# Minibinder mutations against the Desulfurobacterium ATP synthase epsilon chain

The target is the ATP synthase epsilon chain from Desulfurobacterium.

Target sequence: MAVKKGLHTVDLKIASLTGKHFGGKAKEVYVDMDDSMIGVLPAHQPEFYKFNAASVSFINENGEEEKYYVYDGFLEIEQDQVLVAVKDIYKPGEITVDEVKEEIKSMEKEIESLPEEEVDKKRKLEEELEKKKVLLQKLMFS

Starting binder: MEEEEREEIEELWDIALDAYARVQERIKAAAEGEEIAERDREALETVKELLRELIEILLRLSQ

The two are predicted to dock like this:
């Protein structure tokens, strides 16, 4: 068996609503999502995952490690194609733990200020808050 | 892209992701007959096609 430094390559594409993106050959792709981490291997069974936030790490064509944090989207794996489609994407350092903490505090205040009868608005805001909390966790621990 | 178009895309995005997750959960939980499983499979493919169309829009925005 011929084993080299890298395994099979996949076509990785990360696309966002803000226009930031990545596309290229990648090795050792790992996607660390809400409650699970997926290592993408060649001939991976077709899969689809919805996530609130994730980190995506891989080895690029130059043999360098790259990492992105992604917010609110999905992962689709089909054969040698890996698609991460999200509302937003950050390189390390583009968004800070403190910035996300402040966003969370602001959203919590907004939820507290809503009248009790605004059940649907509260539910939607709590869902958005959960997404920010997962993003915070990934920035801190992933 | 105009702000209204982006807001519509984001709304469709949220709806499509929720729909996919619900159908996927039903498929995993279903122990019912073939008719129900086939409808869920067709629904899942329909939502996948919607998500692919949204992906095309997102990729255009990413350029």
């Amino acid at each position: 068996m011929a084993v080299k430094k890298g395994l099979h390559t996949v076509d990785l594409k990360i696309a966002s609503l803000t226009g930031k993106h990545f596309g290229g050959k990648a090795k050792e792709v790992y996607v660390d999502m809400d409650d699970s981490m997926i290592g993408v291997l060649p001939a991976h069974q077709p899969e689809f995952y919805k996530f609130n936030a994730a980190s995506v790490s891989f080895i690029n064509e130059n043999g360098e490690e790259e990492k992105y944090y992604v917010y609110d989207g999905f992962l689709e794996i089909e054969q040698d194609q890996v698609l991460v489609a999200v509302k937003d994407i950050y390189k390390p350092g583009e968004i800070t733990v403190d910035e996300v903490k402040e966003e969370i505090k602001s959203m919590e205040k907004e939820i507290e200020s809503l009248p009790e009868e605004e059940v649907d608005k509260k539910r939607k805001l709590e869902e958005e808050l959960e997404k920010k909390k997962v993003l915070l966790q990934k920035l801190m621990f992933s | 892209m105009e702000e209204e178009e982006r807001e519509e895309i984001e709304e469709l995005w949220d709806i499509a992701l929720d729909a996919y997750a619900r159908v996927q959960e039903r498929i995993k939980a279903a122990a019912e007959g073939e008719e129900i499983a086939e409808r869920d499979r067709e629904a899942l493919e329909t939502v996948k096609e919607l998500l692919r169309e949204l992906i095309e829009i997102l990729l255009r925005l990413s350029q």

All structures are computer models, and the effects on binding are predicted from them rather than measured.

## Round 1: Glu2 to Ser

Binder Glu2, in the N-terminal loop, has no stable target contact. With Ser there, the predicted interface is about as good as that of the parent, the best design so far. Ser2 is equally uninvolved, and the mutation is dropped.

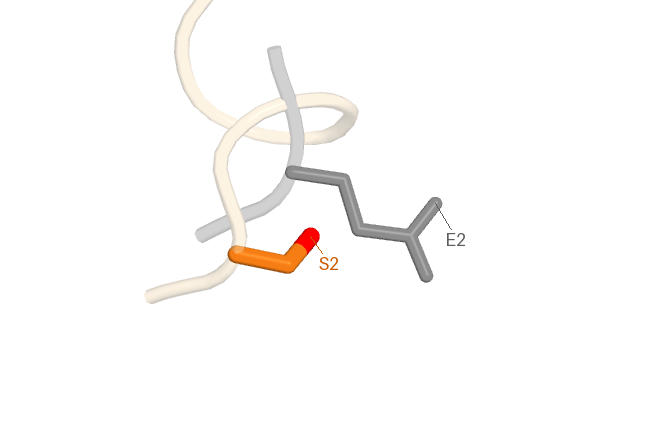
Glu2 to Ser, old side chain gray and new orange; target residues, blue in close-ups, are too distant to appear. Throughout, dashed lines are the polar contacts of just the one model drawn; a bond that most other predictions lack is treated as absent in the text.

## Round 2: Asp14 to Trp

Asp14, in binder helix 1, forms a salt bridge with target Lys87 but lies near the target's like-charged Asp72 and Glu128. Given Trp, the variant is expected to bind less well than the parent. It has no reliable pose; losing the bridge and adding bulk may outweigh any relief from repulsion.

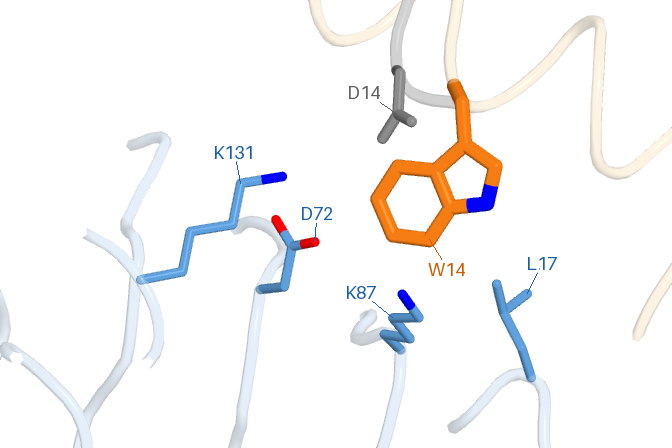
Asp14 to Trp, with target Leu17, Asp72, Lys87 and Lys131.

## Round 3: Trp13 to Leu, Leu59 to Phe, Ser62 to Ala

Binder Trp13 hydrogen-bonds to the target's Asp72 backbone and covers its Gly73, Phe74, Ala85, Val86 and Lys87. In binder helix 2, Leu59 touches target Ala15 and Ser62 touches target Gly19. The three mutations are a predicted loss for binding. No dependable pose emerges to show why.

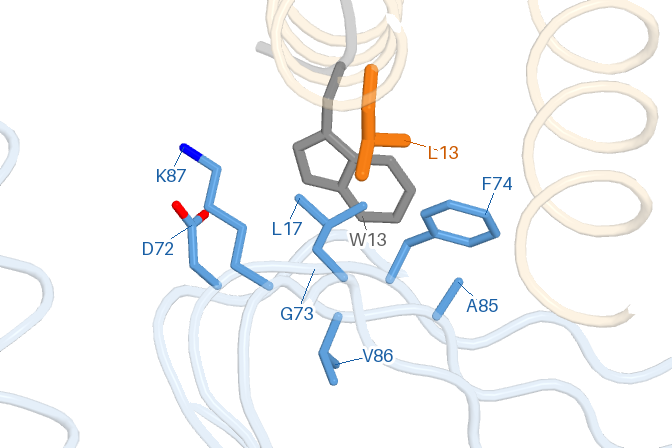
Trp13 to Leu, with target residues including Asp72, Phe74 and Lys87.

## Round 4: Glu5 to Ile, Ile9 to Leu, Glu10 to Thr

In binder helix 1, Glu10 rests on target Leu17, Ile9 grazes it, and Glu5 has no lasting contact. Applied to the parent, the mutations are modelled as roughly binding-neutral and are not kept. Thr10 still meets target Leu17, which may explain the tolerance, although binder Arg22 now approaches the like charge of target Arg123.

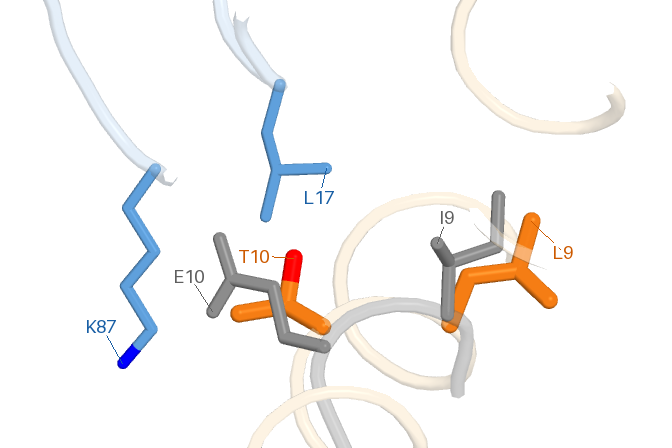
Glu10 to Thr and Ile9 to Leu, with target Leu17 and Lys87.

## Round 5: Glu10 to Ser, Leu61 to Met

Binder Glu10 touches target Leu17, while Leu61 in helix 2 has no stable partner. The substitutions are about neutral for predicted affinity, and the parent stays. Ser10 hydrogen-bonds to target Lys87, perhaps offsetting the lost packing.

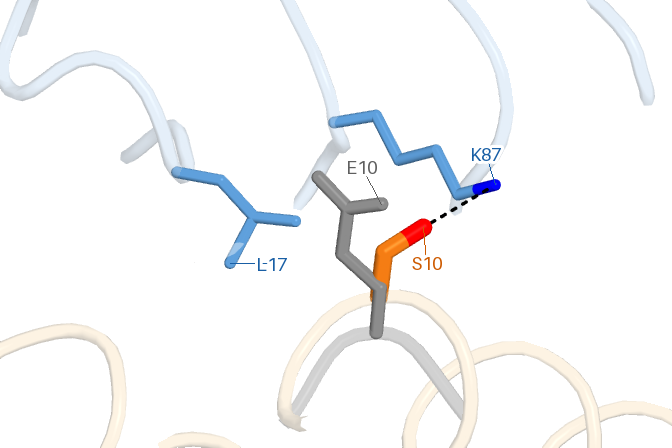
Glu10 to Ser, with target Leu17 and Lys87.

## Round 6: Leu17 to Ser, Gln24 to Val, Lys48 to His

The binder's own Leu17, in helix 1, lies against target Lys50, Gly73 and Phe74. Its Gln24 hydrogen-bonds to the target Phe48 backbone, and its Lys48 brushes target Glu76. The variant is predicted to be a poorer binder than the parent. Its placement is uncertain, and lost nonpolar packing at position 17 is one possible cause.

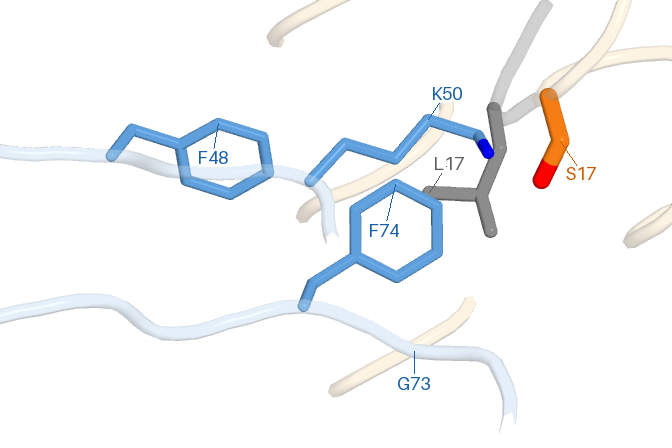
Leu17 to Ser, with target Phe48, Lys50, Gly73 and Phe74.

## Round 7: Ile55 to Gly

Ile55, in binder helix 2, presses against target Phe74 and Ala85. With Gly, the predicted interface is far better, and this variant becomes the parent.

Gly55 only skims those residues, but binder Ile9 now packs against target Leu17, and binder Glu10 gains packing and a salt bridge with target Lys87. Glycine usually destabilizes a helix, but here removing a branched side chain may let the binder settle closer to the target's strands.

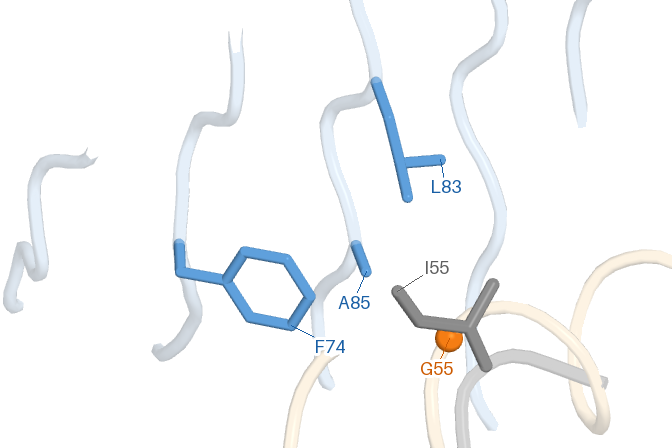
Ile55 to Gly, with target Phe74, Leu83 and Ala85.

## Round 8: Leu17 to Asp, Tyr20 to Ala, Leu58 to Thr

Binder Leu17 now contacts target Lys50, Asp72 and Gly73; binder Tyr20, target Phe48 and Lys50; and binder Leu58, target Ala15, Ser16 and Leu17. Given these mutations, binding is expected to fall far short of the parent's. No reliable pose results, plausibly because three packing side chains shrink at once and Asp would bring negative charge toward target Asp72.

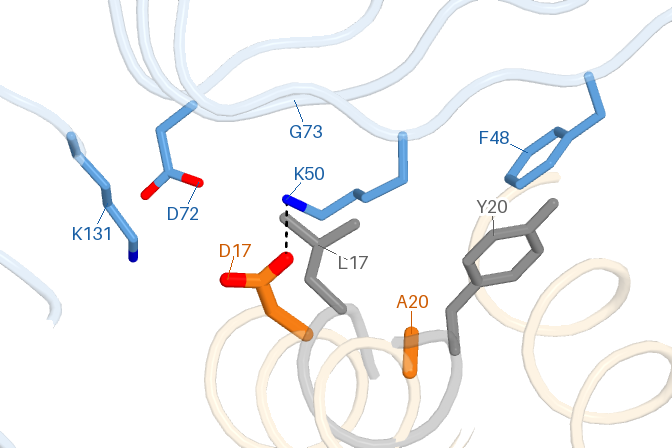
Leu17 to Asp and Tyr20 to Ala, with target residues including Phe48, Lys50 and Asp72.

## Round 9: Lys48 to Ile

Lys48, in binder helix 2, lies against target Phe48. Ile here is a large predicted loss for binding. The complex cannot be modelled with confidence; a short, branched side chain may be a poor substitute for long, flexible lysine.

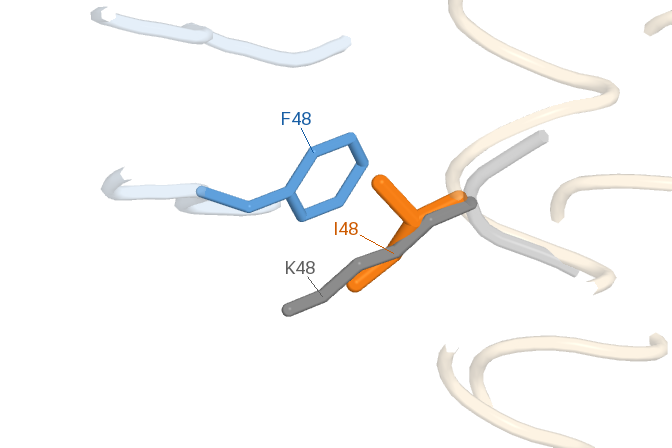
Lys48 to Ile, with target Phe48.

## Round 10: Trp13 to Leu, Ser62 to Ala

Binder Trp13 retains its broad packing and its bond to the target Asp72 backbone. Binder Ser62 touches target His21 and makes a backbone hydrogen bond to it. Applied to the parent, the pair is predicted to favor binding, and both are carried forward.

Leu13 only grazes target Phe74 and Lys87, Ala62 stays against target His21, and binder Leu17 trades target Asp72 for Phe74. Both mutations were in the unfavorable round 3, alongside Ile55 and Phe59, so their value appears to depend on the rest of the binder.

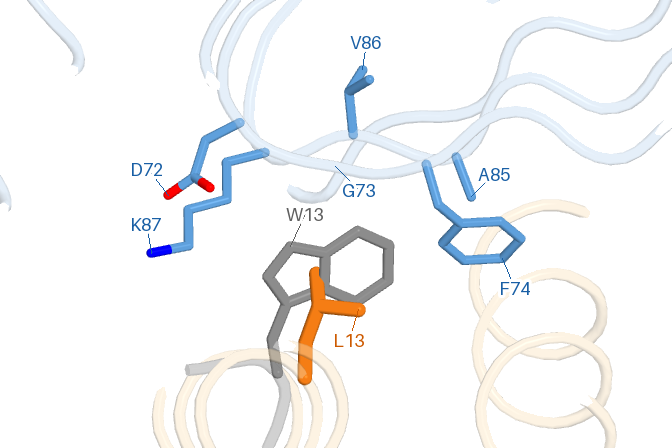
Trp13 to Leu, with target Asp72, Gly73, Phe74, Ala85, Val86 and Lys87.

## Round 11: Arg6 to Met, Tyr20 to Glu

In binder helix 1, Arg6 and Tyr20 touch target Leu17 and Phe48, respectively, and hydrogen-bond to their backbones. Tyr20 also meets target Lys50. The substitutions sharply reduce predicted affinity. Met6 and Glu20 keep some packing, but both hydrogen bonds and the contact from position 20 to target Lys50 disappear. A carboxylate probably suits target Phe48 less than a ring does, though either mutation could be responsible.

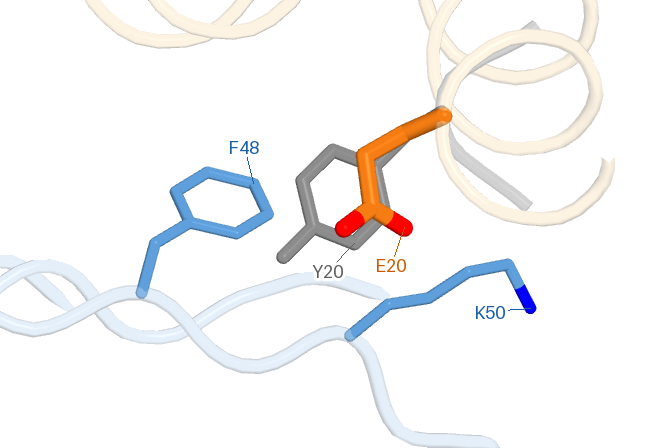
Tyr20 to Glu, with target Phe48 and Lys50.

## Round 12: Lys48 to Ile

Binder Lys48 still touches target Phe48 in the parent carrying Leu13 and Ala62. With Ile, the variant is again expected to be a far poorer binder. Ile48 keeps that contact while binder Leu58 loses target Ala15, a difference that hardly explains so large a drop.

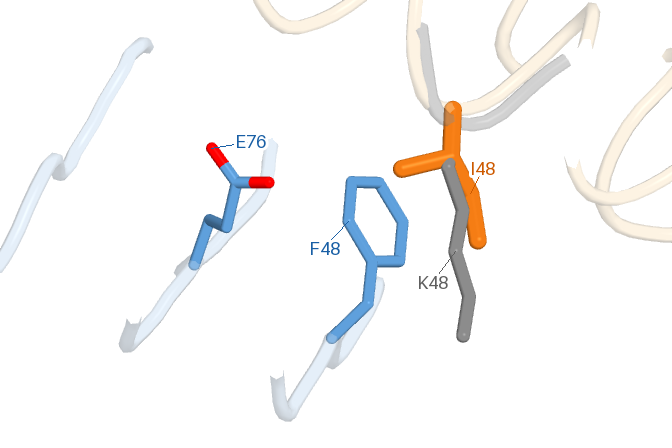
Lys48 to Ile, with target Phe48 and Glu76.

## Round 13: Lys48 to Ile, Ile57 to Thr

The mutation beside target Phe48 is now paired with one at binder Ile57, a helix 2 residue without stable target contact. The predicted interface is far worse than the parent's. Ile48 still touches target Phe48 and Thr57 adds no contact, but the binder shifts position. Given rounds 9 and 12, Ile48 is the likely cause.

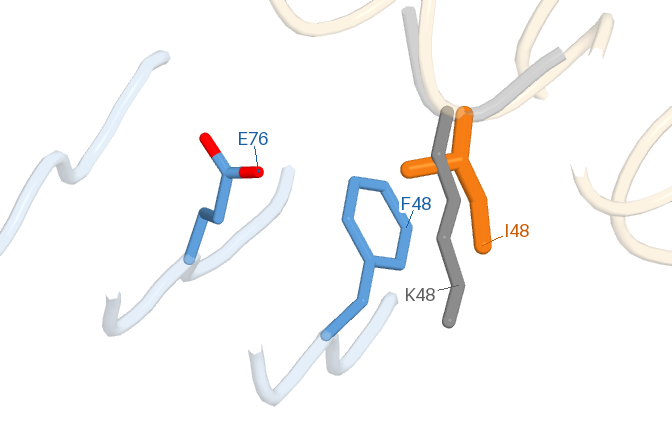
Lys48 to Ile, beside target Phe48 and Glu76.

## Round 14: Tyr20 to Phe, Glu49 to Arg, Leu59 to Phe

Binder Tyr20 lies on target Phe48 and Lys50, hydrogen-bonding to the former's backbone. Binder Leu59 touches target Lys13, Ala15 and Leu83, while binder Glu49 has no lasting contact. Given these mutations, the variant is expected to surpass the parent in binding, and it becomes the new parent.

Phe20 preserves the packing without the hydrogen bond, suggesting that the ring matters more than the hydroxyl. Phe59 reaches target Lys13, Ala15 and Gly23, and Arg49 remains unengaged. Binder Leu13 settles onto target Phe74 and Lys87, and binder Glu56 gains a salt bridge with target Lys13. No single mutation can be credited.

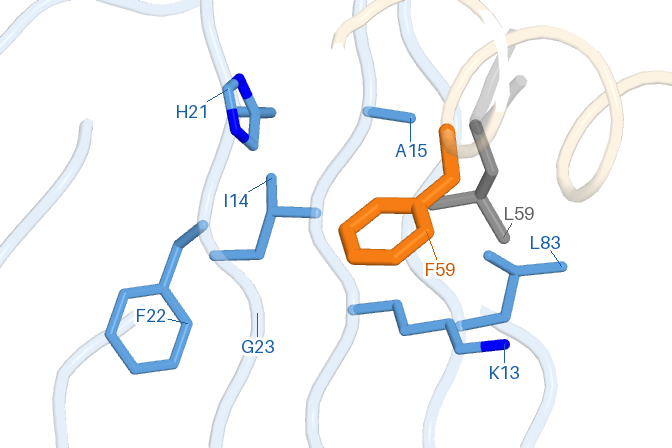
Leu59 to Phe, with target residues including Lys13, Ala15, Gly23 and Leu83.

## Round 15: Glu56 to Leu

Glu56, in binder helix 2, pairs with target Lys13. Leu here is computed to be about binding-neutral and is not adopted. It packs against target Leu83, perhaps compensating for the lost salt bridge.

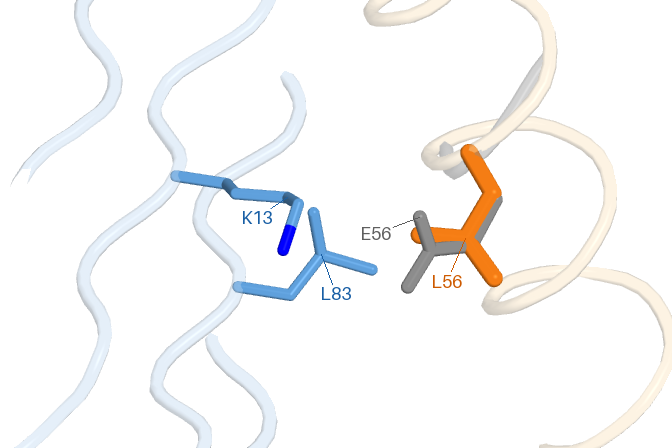
Glu56 to Leu, with target Lys13 and Leu83.

## Round 16: Leu17 to Glu, Arg52 to Lys

Binder Leu17 covers target Lys50, Gly73 and Phe74, while Arg52 in helix 2 forms salt bridges with target Glu76 and Glu78. Applied to the parent, the pair strongly disfavors predicted binding. Glu17 bridges to target Lys87 but leaves the target's Gly73 and Phe74 and sits near its acidic Asp72. Lys52 keeps only the bridge to target Glu78. Lost packing and poorer charge pairing may both contribute.

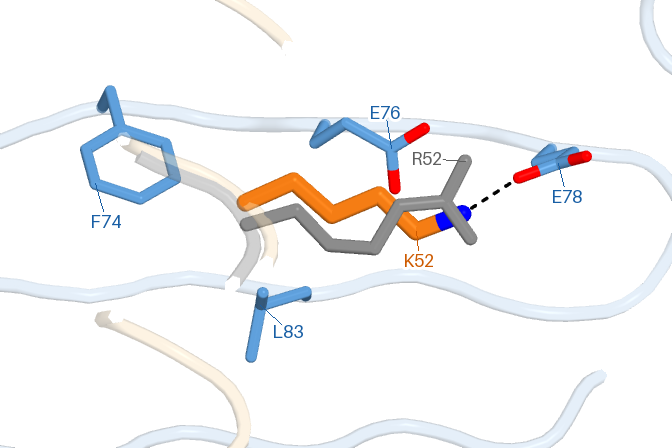
Arg52 to Lys, with target Phe74, Glu76, Glu78 and Leu83.

## Round 17: Leu58 to Phe

Leu58, in binder helix 2, touches target Ser16 and Leu17. The Phe substitution greatly reduces modelled affinity. The ring also reaches target Ala15, while binder Met1 loses target Leu17. The site may be too tight for Phe, though the contacts do not establish this.

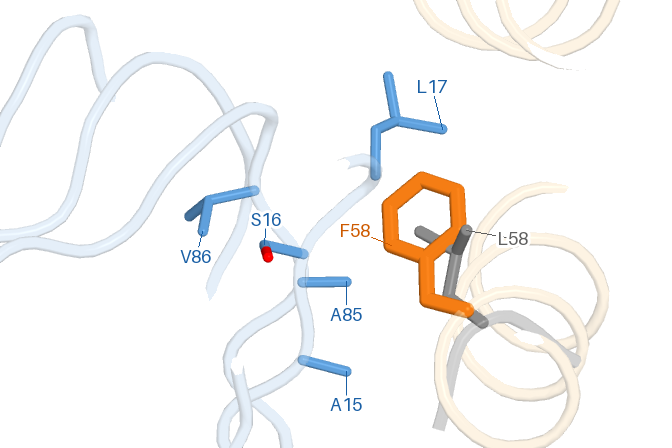
Leu58 to Phe, with target Ala15, Ser16, Leu17, Ala85 and Val86.

## Round 18: Glu10 to Leu, Leu17 to Phe

Binder Glu10 touches target Leu17 and bridges to target Lys87; binder Leu17 covers target Lys50, Gly73 and Phe74. The variant is predicted to be a much poorer binder than the parent. Phe17 keeps the same partners, but Leu10 loses target Lys87, and binder Met1, Arg6 and Ile9 stop packing against target Leu17. The missing charge, the larger ring or both may unseat the start of helix 1.

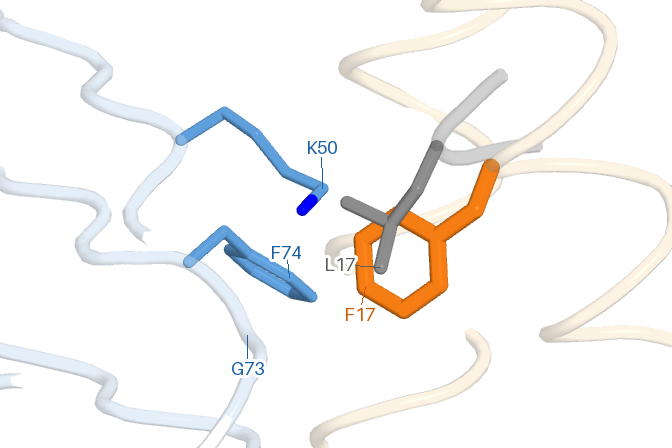
Leu17 to Phe, with target Lys50, Gly73 and Phe74.

## Final design and target preferences

The best design is the round 14 variant, carrying Leu13, Phe20, Arg49, Gly55, Phe59 and Ala62. It is predicted to bind far better than the starting binder, with a confidently modelled interface.

Final sequence: MEEEEREEIEELLDIALDAFARVQERIKAAAEGEEIAERDREALETVKRLLRELGEILFRLAQ

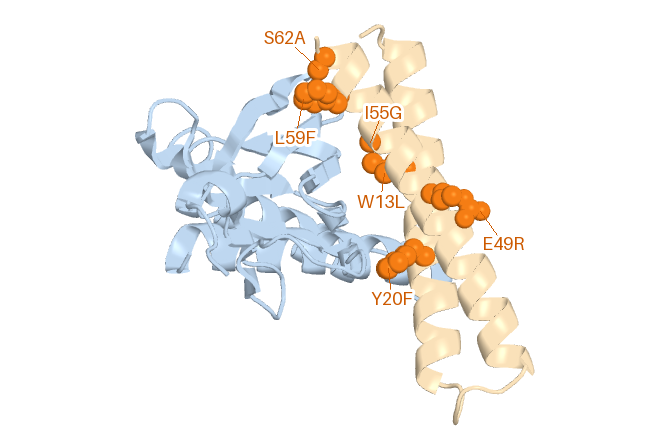
The final complex, target pale blue and binder pale orange, with side chains that differ from the start as orange spheres.

The predictions favor a nonpolar binder face with little bulk at its center. Gly55, opposite target Phe74 and Ala85, gives the largest gain. Around it, the favored binder has Leu13, Leu17 and Leu51 on target Phe74, an aromatic residue at 20 and Lys48 on target Phe48, and Ile9 and Leu58 on target Leu17. Binder Leu13, Phe59 and Ala62 are supported only in combinations that include Gly55.

At the rim, the models favor complementary charges: binder Glu10 and Asp14 toward target Lys87, and binder Arg52 toward target Glu76 and Glu78. Binder position 56 accepts Glu or Leu. The predictions argue against Trp14, Ile48 and Phe58 in the binder and, on evidence from combined mutations only, against replacing its Leu17 or removing the ring at position 20.